Student: An arginine sits between a glycine and a threonine in a loop of our target, a HotDog ACOT-type domain-containing protein. Its sequence is: MSDGTPTDQHQAQPDMAHPDMEGGPALRTIAMPADTNPNGDIFGGWLLSQMDLAGGVAALRRAGGRVATVGIEAMTFHKPVYVGDEVSCFAHVTKVGRTSIRVRVETWVRRQRSAGEAIKVTEGVFTYVAIGEDRRPREVPPE

The starting minibinder, 63 residues long, is: MPLTDEEVEEVLEELKKENPKLYGFIENNYEASLMVIAGADQSETKEEFKKFLLRNYKFYFGQ

Backbone model:
């Protein structure tokens, strides 16, 4: 027995792989009504915070410890995010300096009202600094 | 190659004249000092570094 869902229909069509799917998303969540601005649109600031969390996880793992967000740039909003969307943030470290880590973050959504095809909605570049217990800059370990 | 300390200071002196609000933000805010460190670390030219600071300052102050 199928699981009684459109899953069988989706199994007849190959799933599109997300670009940079290696290791899965750094963050996956559902956009909720509480995340909307007064006009009922998903708030860009909320989305930015999710991307920052995703980038921060990648940076934290690379740094072997605490990081601080120090730069956000090259943000491109391709398509809106709607309430009910499955939001996946993918993070890829692109450059490591002495104390800094640059991370490209892409946000993909899977809309519940479509065939489950994932689409890229936002991307940006986040820069982090590794910090120690005293919150001062710390060298990023080799590798 | 990362920027030298001299190149960083040159950019900051230019900003003091060109964008005193950004310079003041850098001078009075610890998180902005981290931004300067990261920018110098990630940039290969003074122009890239100055643009890094301006873009991220605008983000923090809502432009």

How do they meet?

Tutor: Binder helix 3 runs past target V70, V129 and P137 to that arginine, R98, while helix 4 lies against target G71 and I72. Every structure and outcome here is computed, not measured.

Student: Suppose Y30V/D41Q/Q42W/F59I were present. Would predicted binding be poorer?

Tutor: Yes, far poorer. Originally, binder Y30 hydrogen-bonds to the target's R135 backbone, D41 to its R98–S100 backbone, and Q42 to its K95, S100 and R102, while F59 rests on its L48 and I72. The variant has no reliable pose, and no single change can be blamed.

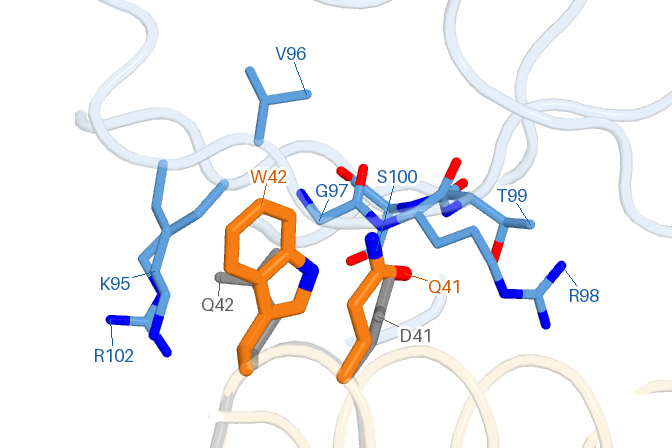
Q42W and D41Q overlaid on the earlier pose near target K95–S100 and R102, with old side chains gray, new ones orange and target residues blue. In every panel, a dashed line is a polar contact in that particular model; the text goes by what most predictions agree on, which may be fewer bonds.

Student: A colleague expects A38V/D41Q/Q42D/F52G to bind more poorly than the incumbent. Is that so?

Tutor: Yes, it is predicted to be much worse, with no settled placement. Glycine removes the ring touching target T127, and the hydrogen-bonding D41 and Q42 both change, so several causes are plausible.

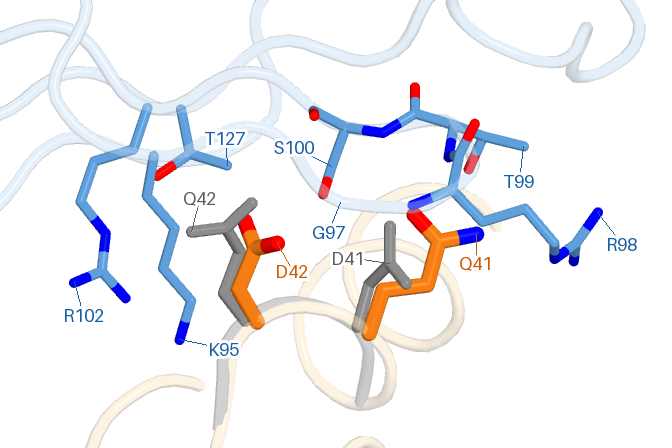
Q42D and D41Q on the earlier pose, near target K95, G97–S100 and R102.

Student: Would swapping in D41S be an upgrade?

Tutor: No, a large predicted downgrade, without a trustworthy pose. Aspartate's carboxylate suits the backbone NH groups of a loop like target R98–S100. Serine, short and neutral, probably cannot replace it.

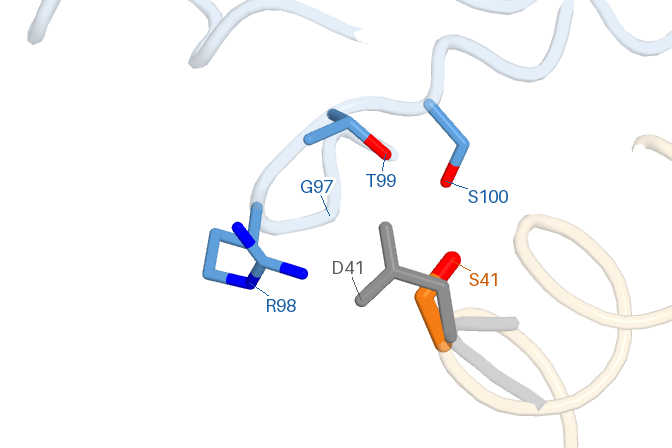
D41S on the earlier pose, beside target G97–S100.

Student: Which way does affinity move with A38L?

Tutor: Sharply downward in the prediction, and the pose becomes uncertain. Binder A38 only grazes target V70, S100, T127 and V129, but that gap may be too tight for leucine.

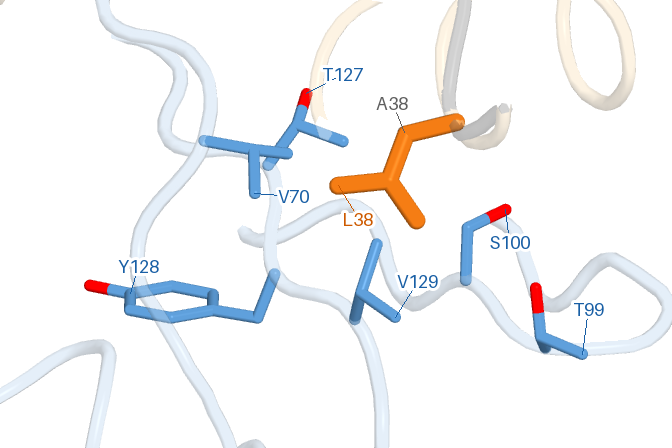
A38L on the earlier pose, among target V70, S100, T127 and V129.

Student: Suppose D41V were present. Would binding suffer?

Tutor: Yes, severely, in the model, which finds no dependable arrangement. Valine's side chain cannot hydrogen-bond, so it presumably leaves the target loop's donors unsatisfied.

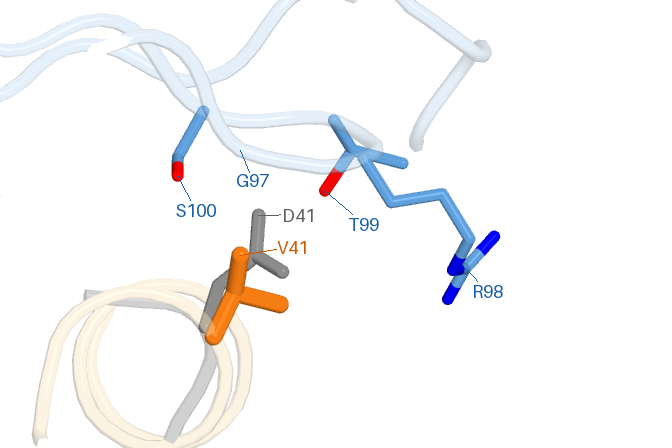
D41V on the earlier pose, facing target G97–S100.

Student: My colleague thinks Y30F/F59M binds more poorly. True?

Tutor: No, predicted binding is comparable, and the incumbent stays. Binder F30 lies against target R135 instead of hydrogen-bonding to it. M59 loses the grip on target L48 and I72, while binder Y60 gains contact with target T69–G71, perhaps compensating.

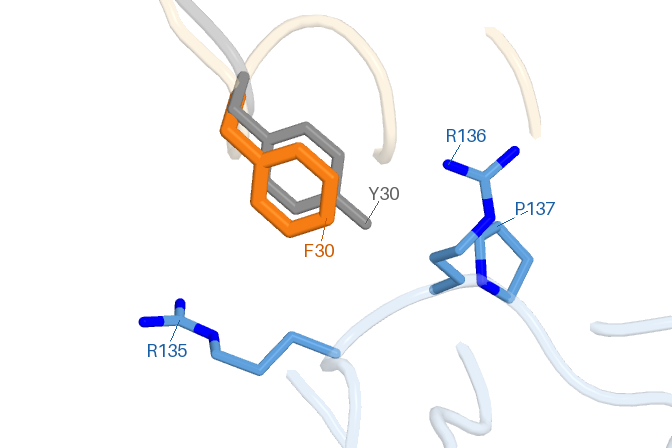
Y30F beside target R135–P137.

Student: Would Q42E/F59Y be an upgrade?

Tutor: No, a predicted downgrade, with no clear pose. Glutamate might seem suited to target K95 and R102, but it lacks glutamine's hydrogen-bond donor. Tyrosine adds a hydroxyl near nonpolar target L48 and I72. Either could be responsible.

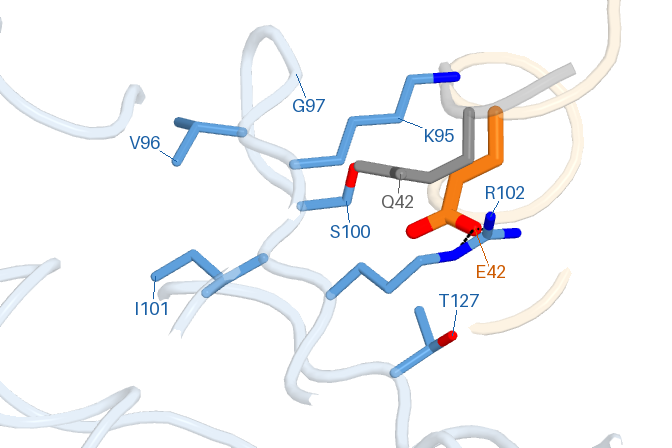
Q42E near target K95, S100 and R102.

Student: Where does affinity go with N29D/L34I/D41E/Q42N?

Tutor: Far down, by prediction, and the placement is unreliable. Binder N29 has no lasting contact to lose. Isoleucine reshapes the side chain against target V70, V129 and P137, while position 41 lengthens and 42 shortens. Their effects cannot be separated.

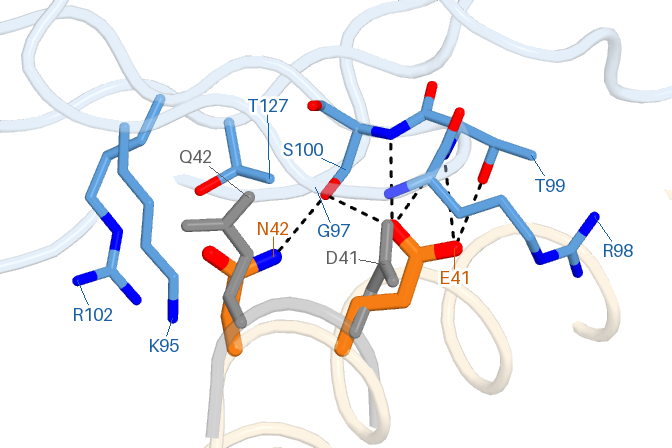
D41E and Q42N near target K95, G97–S100 and R102.

Student: With D41H, would this become a poorer binder?

Tutor: Yes, a far poorer one in the model, lacking a convincing pose. Histidine can hydrogen-bond, but its bulky, mostly neutral ring is probably a poor stand-in for a carboxylate at target R98–S100.

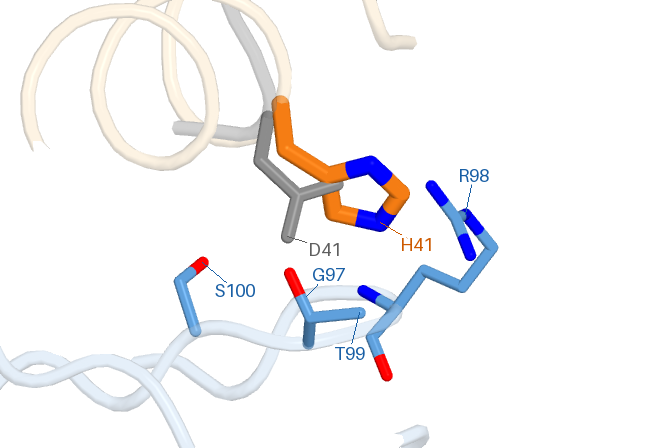
D41H on the earlier pose, next to target G97–S100.

Student: Is my colleague right that L34M/M35K/F52L/F59W binds more poorly?

Tutor: Yes, predicted binding falls steeply, and no pose is secure. Lysine brings charge where binder M35 brushes nonpolar target V70, and the side chains against target V129, T127 and I72 change shape. The culprit is unresolved.

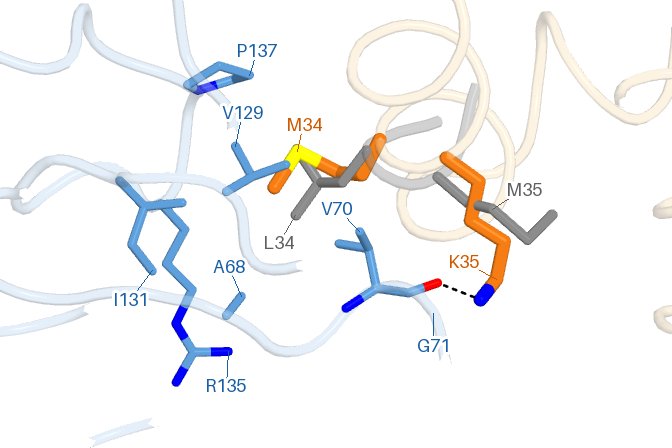
L34M and M35K near target V70, V129 and P137.

Student: Suppose someone swapped in Y30W/I37N/F52S/F59L. An upgrade?

Tutor: No, a large computed downgrade, with the docking left uncertain. Polar groups replace binder I37 and F52, which cover target P137 and T127. Lost hydrophobic packing may explain it, though the changes facing target R135 and I72 could contribute.

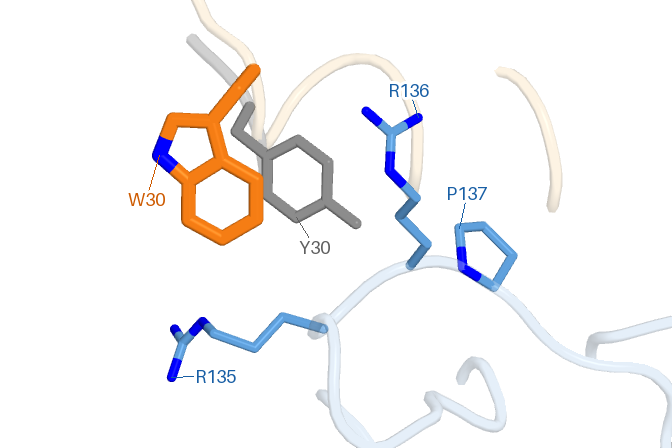
Y30W beside target R135–P137.

Student: Which direction does affinity take with I37L?

Tutor: Strongly upward in the prediction, making this the incumbent. Binder L37 keeps the contact with target P137 and also reaches T99, while binder Y60 settles against target T69–G71. Leucine branches farther from the backbone and favors helices, which may improve the fit.

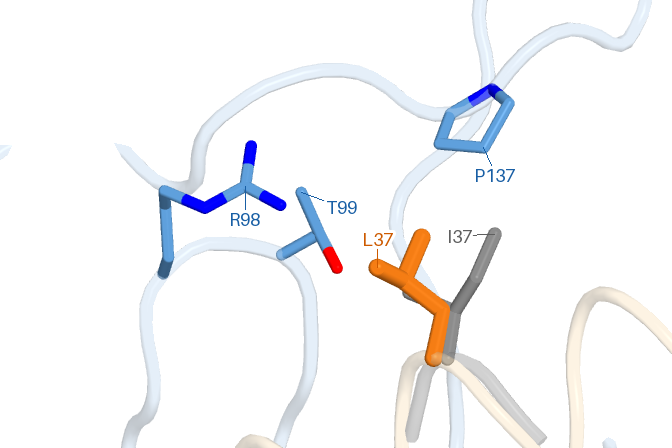
I37L with target R98, T99 and P137.

Student: Suppose L12V/E31L/D41E/Y57F were added. Would binding be poorer?

Tutor: No, it is predicted to be better, and all four carry forward. Binder E31 merely skims target V70, whereas the nonpolar L31 packs against it, as M35 now does. Binder E41 preserves aspartate's hydrogen bonds to target R98–S100, so the longer carboxylate can fit, despite its earlier showing in other company. V12 and F57 make no sustained target contact, and binder Y60 lets go of target T69 and V70. No change earns the credit alone.

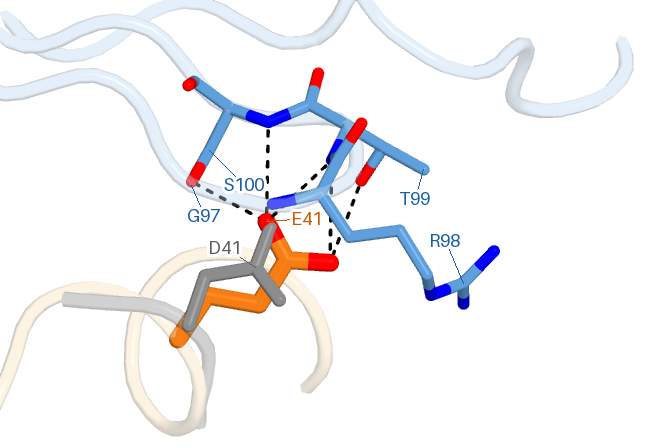
D41E against target G97–S100.

Student: My colleague expects E41L/N56L to bind more poorly than this incumbent. Do you agree?

Tutor: Yes, the model makes it much worse and cannot place it reliably. Leucine side chains can reproduce neither binder E41's bonds to the target loop nor N56's bond to the target's I72 backbone. Both losses may matter.

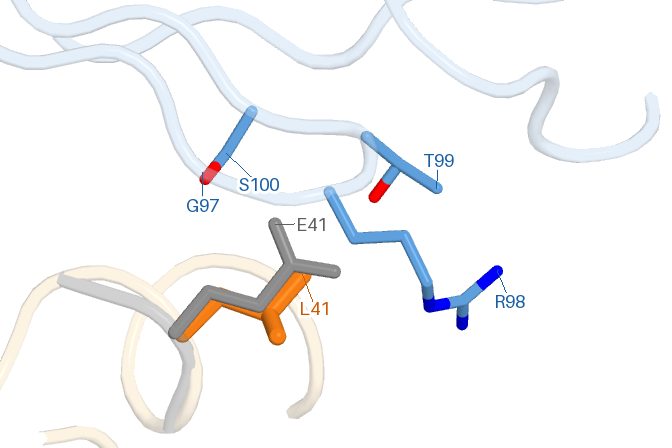
E41L on the earlier pose, facing target G97–S100.

Student: Would A38H/E44S be an upgrade?

Tutor: No, a major predicted downgrade, without a firm pose. Binder E44 only lightly touches target K95. Crowding at binder position 38 seems the likelier cause, given A38L, although this pair does not isolate it.

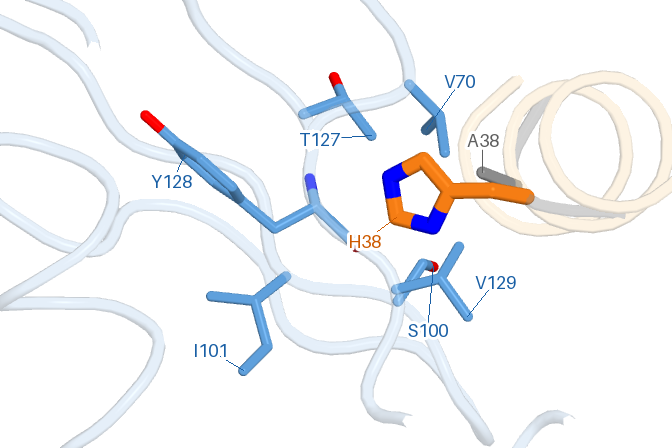
A38H on the earlier pose, among target V70, S100, T127 and V129.

Student: How does affinity move with F59D?

Tutor: Downward, as modelled. Binder F59 covers target L48 and I72, but aspartate hardly reaches I72. Since methionine is tolerated alongside Y30F, the cost may come from charge beside a nonpolar patch as well as from lost packing.

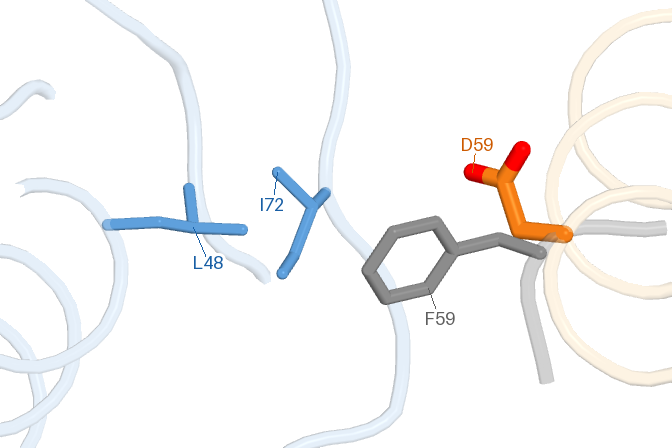
F59D near target L48 and I72.

Student: Suppose F25K/L54K were present. Would the binder be poorer?

Tutor: No, it is predicted to be better, and becomes the incumbent. Neither position holds a steady target contact before or after. Elsewhere, binder E44 gains a salt bridge to target K95, while L37 loses touch with target T99. The contacts do not explain how the lysines help.

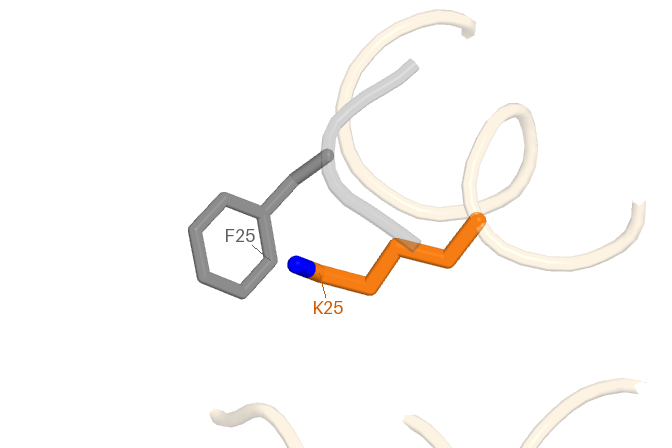
F25K, with the old binder laid onto the new pose and no target residue near enough to draw.

Student: Which design is best overall?

Tutor: That last one, predicted to bind far better than the start, with a confidently modelled interface. It carries L12V/F25K/E31L/I37L/D41E/L54K/Y57F: MPLTDEEVEEVVEELKKENPKLYGKIENNYLASLMVLAGAEQSETKEEFKKFLKRNFKFYFGQ

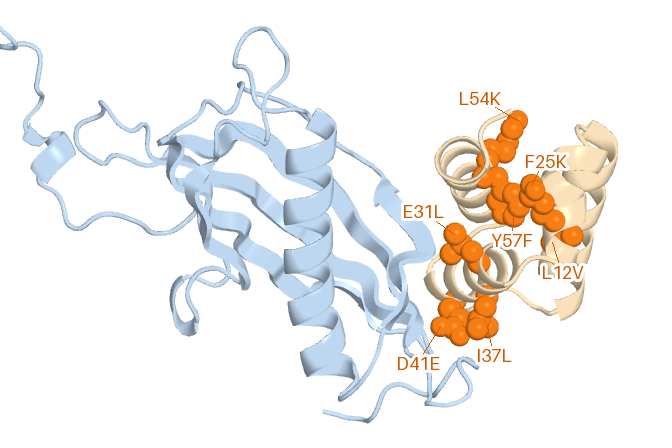
The final complex, with the target pale blue, the binder pale orange and side chains differing from the start as orange spheres.

Student: So what does this target want from a binder?

Tutor: The predictions favor a carboxylate, aspartate or glutamate, at binder position 41 for the target's R98–S100 loop, a small residue at 38, and leucine at 37 against target P137. The best model also places nonpolar binder L31, L34 and M35 around target V70, F52 over target T127, and F59 on target L48 and I72. Its polar partners are binder Q42 for target S100 and R102, E44 for target K95, and N56 for the target's I72 backbone, while an aromatic ring at binder position 30 meets target R135. Of these further positions, only 59 is tested alone. The predictions disfavor losing the carboxylate at 41, adding bulk at 38, and putting a negative charge at 59.